Biochemist: The target is a bacterial BON domain-containing protein: MVVGGAAGGGYYVGKDQRSVGQISDDTAITARINSHYLRDPDIKSRDIDVDTYQGVVTLHGTVPSTQALGRAIAIAKATKGVKQVVSKLSVAPGQ

The starting nanobody is: QVQLVESGGGLVQAGGSLRLSCAASGRTDDIKTMGWFRQAPGKERESVAAIGLDVAYTHYADSVKGRFTISRDNSKNTVYLQMNSLKPEDTAVYYCAARDGFFNIYPKWYGYWGQGTQVTVSS

Computed backbone of the complex, before any changes:
């Protein structure tokens, strides 16, 4: 059935091996982390992209200092549902 | 390389409806999210709605919840934005966008963009 297909459908899952339930949980984890970054006065949430796969969070982008790096990772690790954090963040001083 | 083409924009009176379409072509295998952003004159481009292509999820901006519905056909190459109960504040250029990742609210993280379609809502 095509009516509202995206809202209720079984989506094509090409290369992704996760169940629909795991993907939903991973999406919720990403949203929670982004909300925490948005509220943090020392993190520019615009400069960090968060991706979650089977509870493993990967952080891409830049932060202005090693202190901000540590805080971004700590926030992700403390977020409900997170099993592991992989940081691919770079420090770009003077931002 | 992914190409996105929007259609369905136009002029409508407040309270009216429009349906936007975005057709994707090219190397779409890795696209995980498609969505709509909008930009009014003098304002920053903002997220409107997004839909997962490999996961059944949707996201809506608070300003459009209950009025707009994002959907896609089963082929996963076309997404739609049904816009009901339109307000003058909805006037903007609407852009289709796509990325290889889950929803992100910020435009900078989207690698593919359409050219935009104008929606004008008169009072």
């Amino acid at each position: 059935m095509v009516v509202g297909g995206a809202a209720g459908g079984g989506y094509y899952v090409g290369k992704d091996q996760r169940s629909v339930g795991q993907i939903s949980d991973d999406t919720a984890i990403t949203a929670r982390i982004n909300s925490h970054y948005l509220r943090d006065p020392d993190i520019k949430s615009r400069d960090i992209d968060v991706d979650t796969y089977q509870g493993v969070v990967t952080l891409h982008g830049t932060v202005p200092s090693t202190q901000a790096l540590g805080r971004a990772i700590a926030i992700a690790k403390a977020t409900k549902g997170v099993k592991q954090v992989v940081s691919k963040l770079s420090v770009a001083p003077g931002q | 390389q992914v190409q996105l083409v929007e259609s369905g924009g136009g002029l409508v009176q407040a309270g009216g409806s429009l349906r936007l379409s975005c057709a994707a072509s090219g190397r779409t295998d890795d696209i995980k999210t498609m969505g709509w952003f909008r930009q009014a004159p003098g304002k920053e481009r903002e997220s409107v709605a997004a839909i997962g292509l490999d996961v059944a999820y949707t996201h809506y901006a608070d300003s459009v919840k209950g009025r707009f519905t994002i959907s896609r056909d089963n082929s996963k190459n076309t997404v739609y934005l049904q816009m009901n109960s339109l307000k003058p504040e909805d006037t903007a250029v609407y852009y289709c966008a796509a990325r290889d990742g889950f929803f992100n609210i910020y435009p900078k993280w989207y690698g593919y963009w359409g050219q935009g379609t104008q929606v004008t809502v008169s009072s």

Structural biologist: Every structure and outcome here is a computed prediction, with nothing measured in a lab.

Biochemist: Numbering sequentially along each chain, what does the binder substitution Asp54→Trp do in CDR2?

Structural biologist: Predicted binding is about the same. Asp54 sits near the like-charged target Asp16, whereas tryptophan rests against target Lys15 and Asp16. That looks more comfortable but brings no clear gain, so the starting design remains the parent sequence.

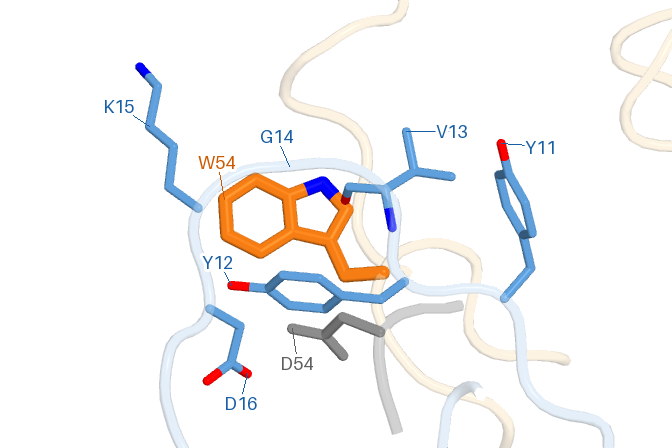
Asp54→Trp near target Lys15 and Asp16, with the old side chain gray, the new one orange and target residues blue. Only one of the repeated predictions is pictured each time, with dashes for its possible hydrogen bonds; the text counts only contacts that most of the models share.

Biochemist: What about Asn104→Gly in CDR3?

Structural biologist: It is a poorer predicted binder. Asn104 hydrogen-bonds to target Asp49, and with glycine the model cannot place the binder reliably. Losing that bond or loosening the loop could be responsible.

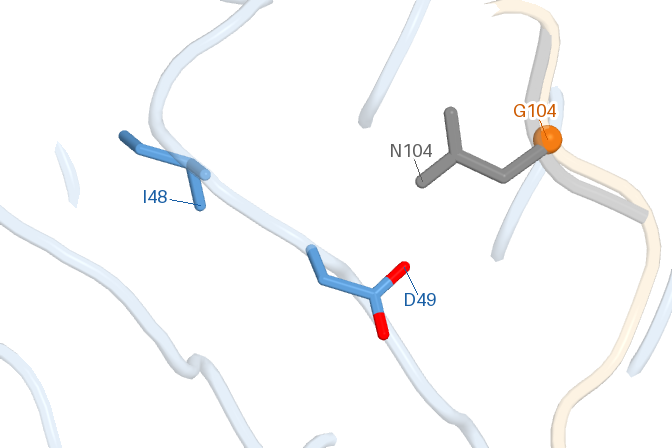
Asn104→Gly, overlaid on the earlier pose, beside target Ile48 and Asp49.

Biochemist: And Trp109→His, in the same loop?

Structural biologist: By the model, that is less likely to bind. Tryptophan lies across target Asp47, Ile48 and Asp49 and hydrogen-bonds to the backbone of target Arg46. Histidine gives no dependable pose, perhaps because its smaller ring cannot cover that stretch.

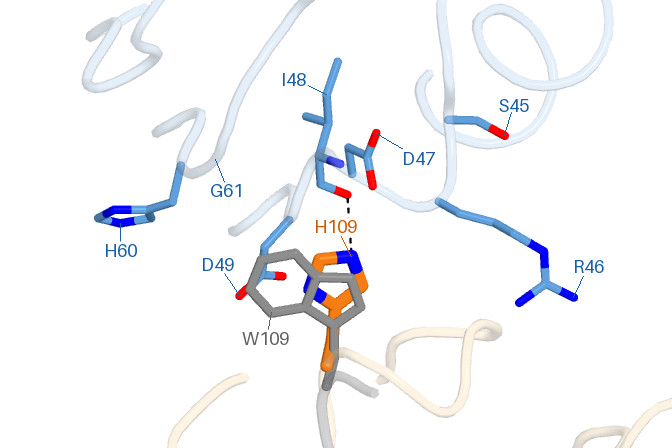
Trp109→His beside target Arg46, Asp47, Ile48 and Asp49.

Biochemist: How does Phe102→Asp fare, also in CDR3?

Structural biologist: It is a far better predicted binder and becomes the parent sequence. Phenylalanine only grazes target Thr27 and Asp51. Aspartate fits against target Thr30 and Asp51, hydrogen-bonds to Thr30 and the backbone of target Thr52, and makes a backbone hydrogen bond with Asp51. The binder shifts, and its framework Arg72 leaves target Tyr11. The new polar network apparently outweighs the like charge on Asp51.

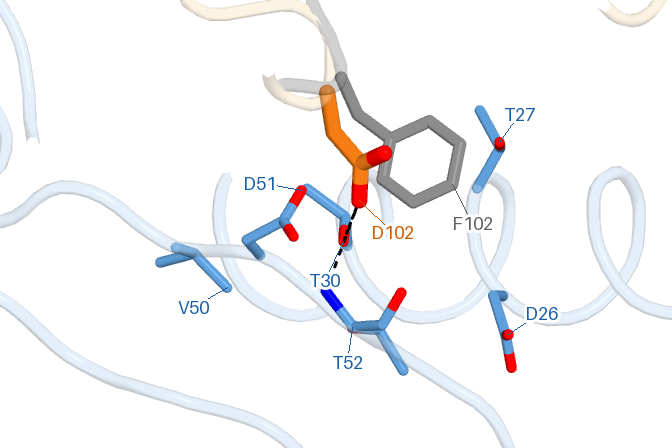
Phe102→Asp near target Thr30, Asp51 and Thr52, with the old binder overlaid on the new pose.

Biochemist: What happens with Asp54→Ala and Asp102→Ala together?

Structural biologist: The pair makes a poorer predicted binder. Binder Asp54 now touches target Ile23, and Asp102 has its hydrogen bonds, but neither alanine holds a steady contact. The pose shifts, taking binder Lys32 away from the like-charged target Arg18. I suspect the lost network at 102, though this trial cannot separate the substitutions.

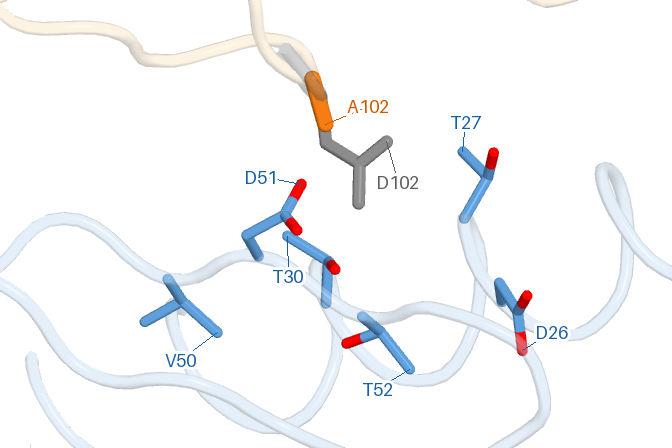
Asp102→Ala near target Thr30, Asp51 and Thr52.

Biochemist: And Asp29→Ser in CDR1?

Structural biologist: The model finds it about as likely to bind. Aspartate has no stable partner, and serine only brushes target Tyr12 in a shifted pose. The parent sequence stays.

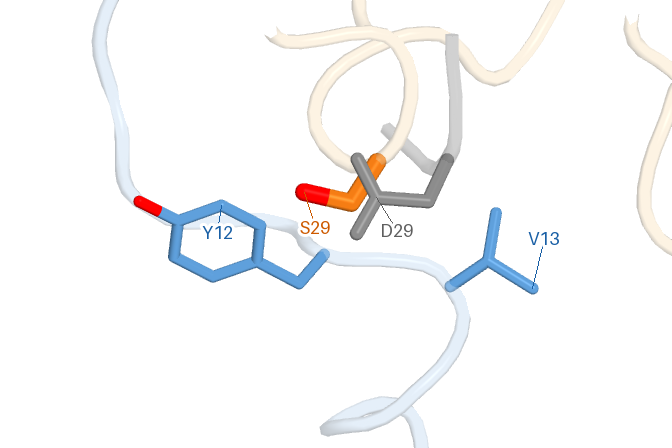
Asp29→Ser near target Tyr12 and Val13.

Biochemist: What about Asp100→Glu with Tyr106→Leu, both in CDR3?

Structural biologist: That variant is far less likely to bind, by the model. Asp100 touches target Gly9 and hydrogen-bonds to its backbone, while Tyr106 lies against target Ser45 and Arg46, hydrogen-bonding to the serine. With both replaced, no reliable pose emerges. The longer acid, the missing ring or both could be the cause.

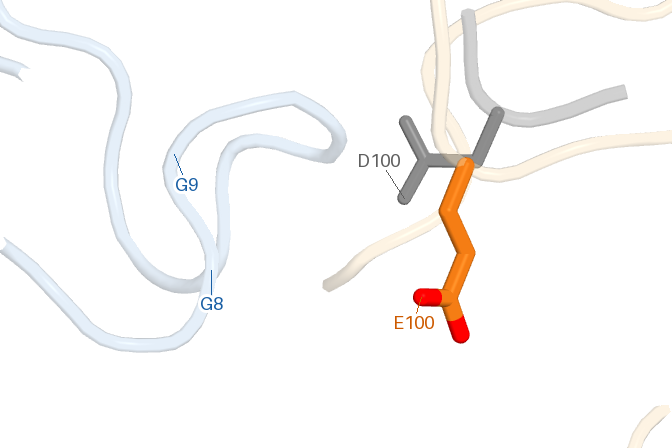
Asp100→Glu beside target Gly8 and Gly9.

Biochemist: What does Asn104→Asp do?

Structural biologist: It gives a much poorer predicted binder, with no trustworthy pose. The amide can donate a hydrogen bond to target Asp49, whereas a carboxylate cannot and would repel it. Alongside the glycine result, this suggests that the position needs a donor.

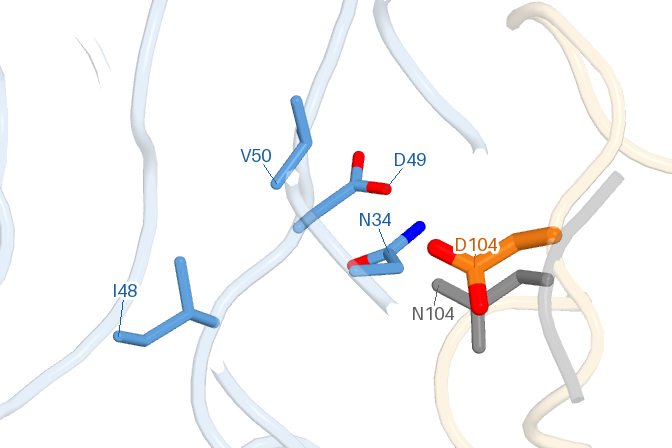
Asn104→Asp near target Asn34, Ile48 and Asp49.

Biochemist: And Asp102→Thr?

Structural biologist: Binding is much less likely, by the model. The binder adopts a different pose, where threonine hydrogen-bonds to target Asp51 but lacks aspartate's links to target Thr30 and Thr52. Being small and polar seems insufficient.

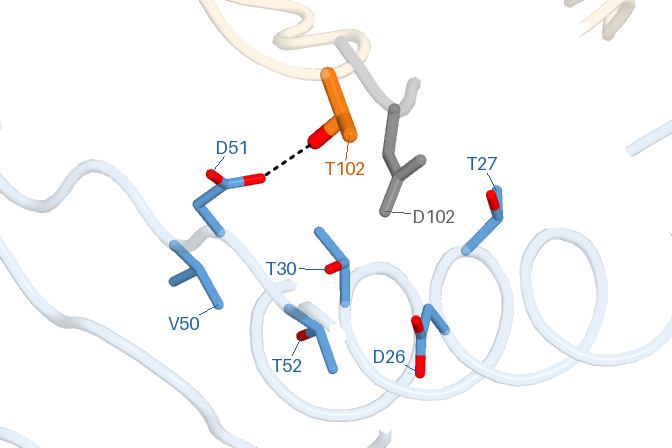
Asp102→Thr near target Thr30, Asp51 and Thr52.

Biochemist: How about Asp102→Asn?

Structural biologist: It too is a far poorer predicted binder. Asparagine hydrogen-bonds to target Asp51 and the Thr52 backbone but loses target Thr30, and the shifted pose separates binder Lys32 from target Arg18. The two side chains have nearly the same shape, so I infer that the carboxylate matters.

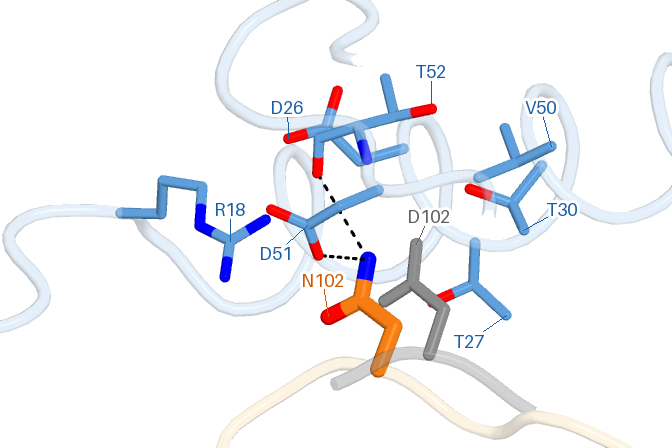
Asp102→Asn with target Arg18, Thr30, Asp51 and Thr52.

Biochemist: What comes of Asp102→Glu with Tyr106→Phe?

Structural biologist: The model rates it less likely to bind. In a shifted pose, glutamate keeps hydrogen bonds to target Thr30 and Thr52 and reaches target Thr27, but loses the packing and backbone bond with target Asp51 while staying near its charge. Phenylalanine contacts target Leu38, Ser45 and Arg46, without a hydroxyl to bond to Ser45. Either substitution could account for the decline.

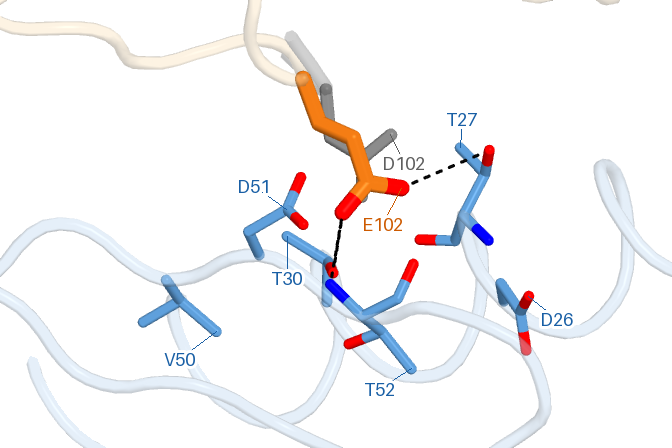
Asp102→Glu near target Thr27, Thr30, Asp51 and Thr52.

Biochemist: And Gly111→Gln in CDR3?

Structural biologist: Predicted binding is essentially unchanged. Glycine has no lasting contact, and glutamine, with the pose shifted, merely skims target Ala6, Ala7, Gly9 and Gly10. It is not carried forward.

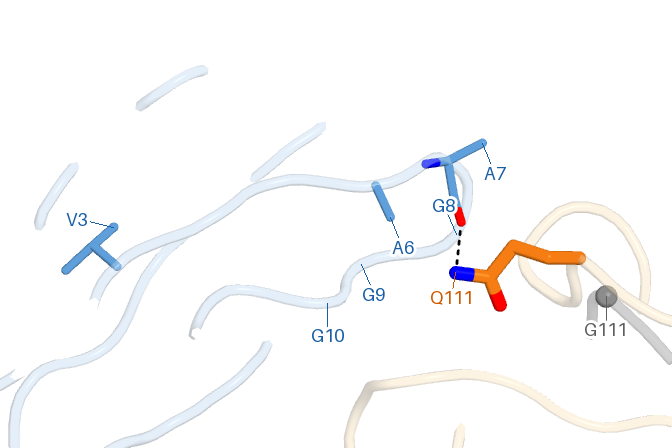
Gly111→Gln near target Ala6, Ala7, Gly9 and Gly10.

Biochemist: What does Asp102→Lys do?

Structural biologist: It makes a far poorer predicted binder. Lysine might seem a natural partner for target Asp51, yet the model finds no convincing pose. A long, positive side chain probably cannot replace aspartate as a hydrogen-bond acceptor near target Thr30 and Thr52.

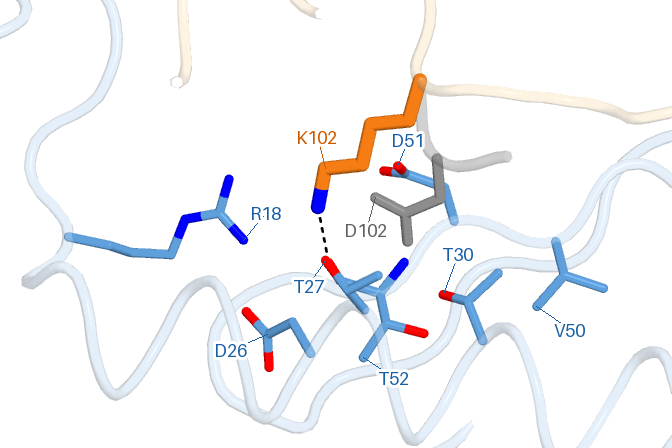
Asp102→Lys near target Asp26, Thr30, Asp51 and Thr52.

Biochemist: And Tyr110→Asn, further along CDR3?

Structural biologist: By the model, it is far less likely to bind, and its placement becomes uncertain. Tyr110 has no steady target contact, so the contacts do not explain this. The ring may support the loop's shape.

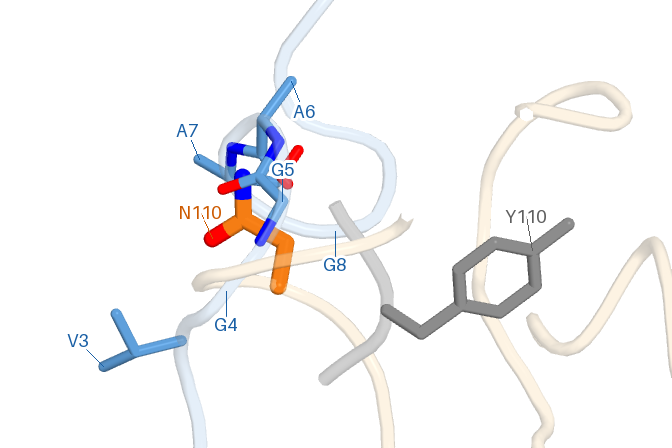
Tyr110→Asn, overlaid on the earlier pose, near target Val3 through Gly8.

Biochemist: How does Asp102→Gly fare?

Structural biologist: The result is a much poorer predicted binder. The pose shifts, aspartate's hydrogen bonds vanish, and glycine scarcely reaches target Asp51. This again points to the aspartate side chain as an anchor.

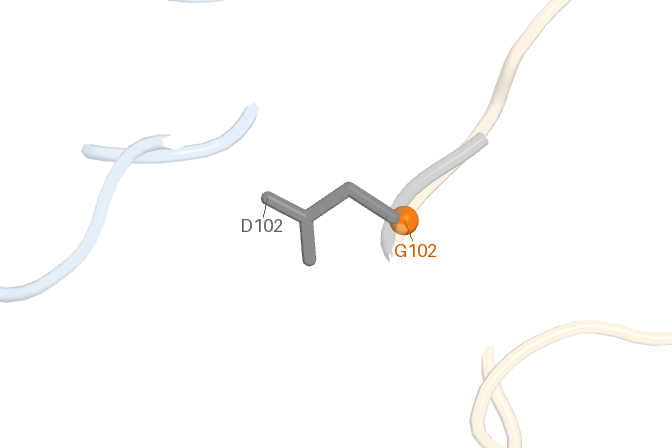
Asp102→Gly, with the old binder overlaid on the new pose and no target residue near enough to draw.

Biochemist: What about Arg99→Lys in CDR3?

Structural biologist: It is a better predicted binder and becomes the parent sequence. Both residues form a salt bridge with target Asp49, but the pose adjusts. Binder Phe103 gains a backbone hydrogen bond with target Asn34, binder Asn104 bonds to the backbone of target Ile48, and binder Lys32 moves away from target Arg18. The benefit may come from this resettling around a smaller cation.

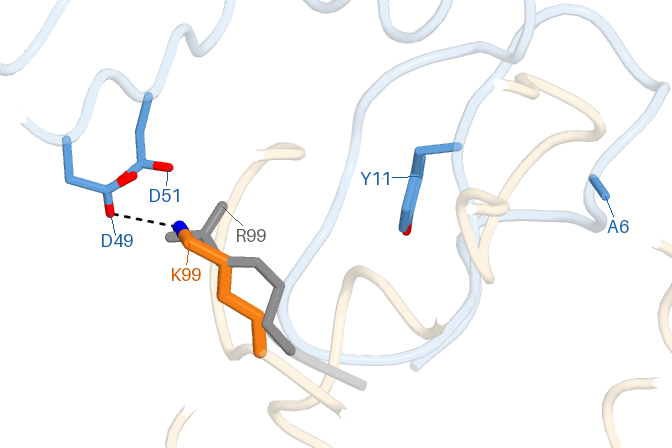
Arg99→Lys near target Asp49 and Asp51.

Biochemist: What does Asp29→Ser do on this parent sequence?

Structural biologist: It leaves predicted binding about where it is. Neither residue holds a contact with the target, and the parent sequence is unchanged.

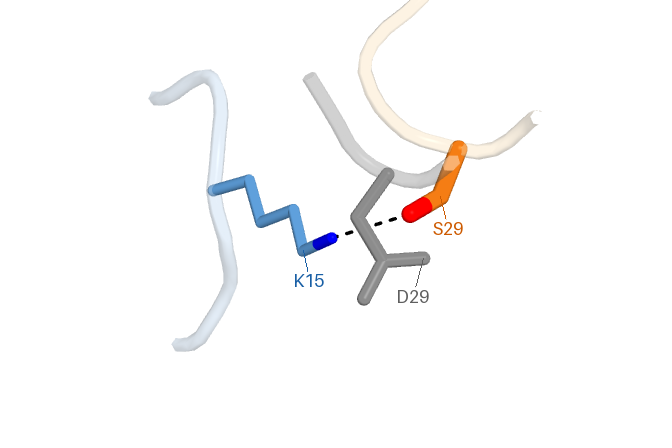
Asp29→Ser near target Lys15.

Biochemist: And Asp29→Ser together with Asp54→Leu?

Structural biologist: That design is more likely to bind, by the model, and both substitutions join the parent sequence. Ser29 still has no steady partner. As the pose shifts, position 54 trades proximity to the like-charged target Asp16 for hydrophobic contact with target Ile23. Since serine alone makes little difference, leucine probably supplies the gain. Tryptophan also removes the charge, without benefit in the starting design, so the fit against Ile23 may be what counts.

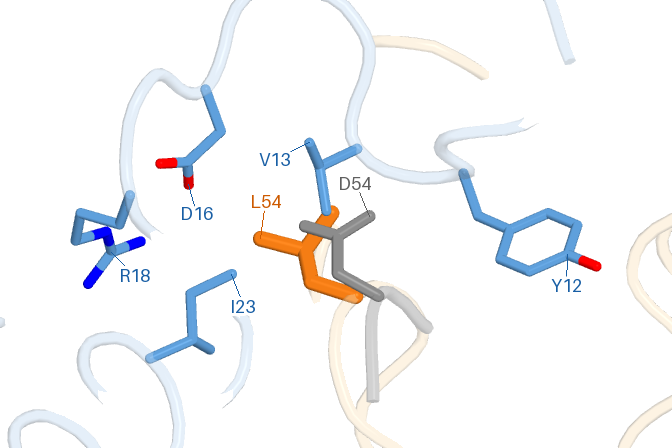
Asp54→Leu near target Asp16 and Ile23.

Biochemist: What about Ser29→Val with Tyr106→Gln?

Structural biologist: Together they give a poorer predicted binder. Valine contacts target Tyr12, while glutamine keeps target Arg46 but loses target Ser45. In the shifted pose, binder Lys99 gains a salt bridge with target Asp51, binder Lys108 swaps packing against Arg46 for a bond to its backbone, and binder Phe103 loses its bond with target Asn34. Losing tyrosine is a plausible cause, but no trial isolates it.

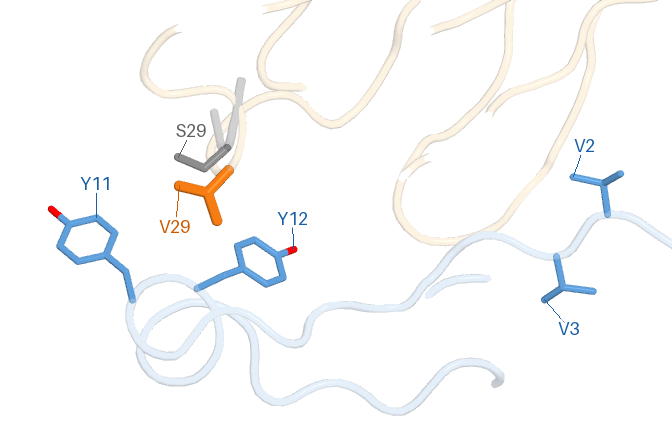
Ser29→Val near target Tyr11 and Tyr12.

Biochemist: Which design comes out best overall?

Structural biologist: The one carrying Asp29→Ser, Asp54→Leu, Arg99→Lys and Phe102→Asp is a far better predicted binder than the start, with a confidently modelled interface. Its sequence is: QVQLVESGGGLVQAGGSLRLSCAASGRTSDIKTMGWFRQAPGKERESVAAIGLLVAYTHYADSVKGRFTISRDNSKNTVYLQMNSLKPEDTAVYYCAAKDGDFNIYPKWYGYWGQGTQVTVSS

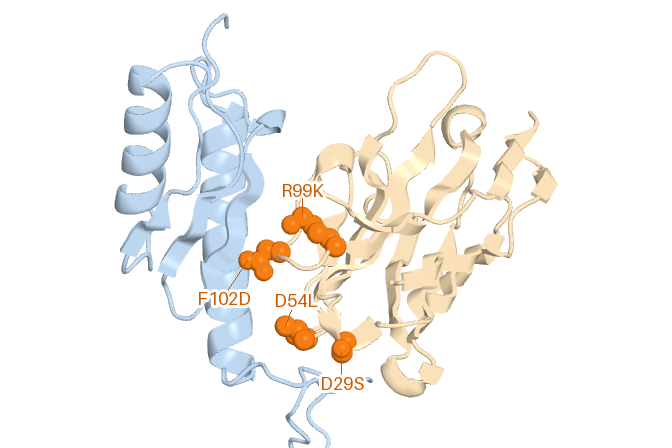
The final complex, with the target pale blue, the binder pale orange and side chains that differ from the start as orange spheres.

Biochemist: So what does this target want from a binder?

Structural biologist: The predictions favor an interface carried by CDR3. They prefer aspartate at 102 against target Thr30, Asp51 and Thr52, with lysine at 99 and asparagine at 104 facing target Asp49. They favor the broad ring of Trp109 over target Asp47 to Asp49 and, less certainly, Tyr106 against target Ser45 and Arg46.

Around that core, the favored design keeps salt bridges from binder Glu44 to target Arg46 and from binder Lys108 to target Asp47. In CDR2, hydrophobic Leu54 and Val55 cover target Ile23, and Tyr57 meets target Thr27.

The predictions argue against an acid or glycine at 104, histidine at 109, and replacing Asp102 even with a close relative. They also favor keeping binder Tyr110, despite its lack of a steady target contact.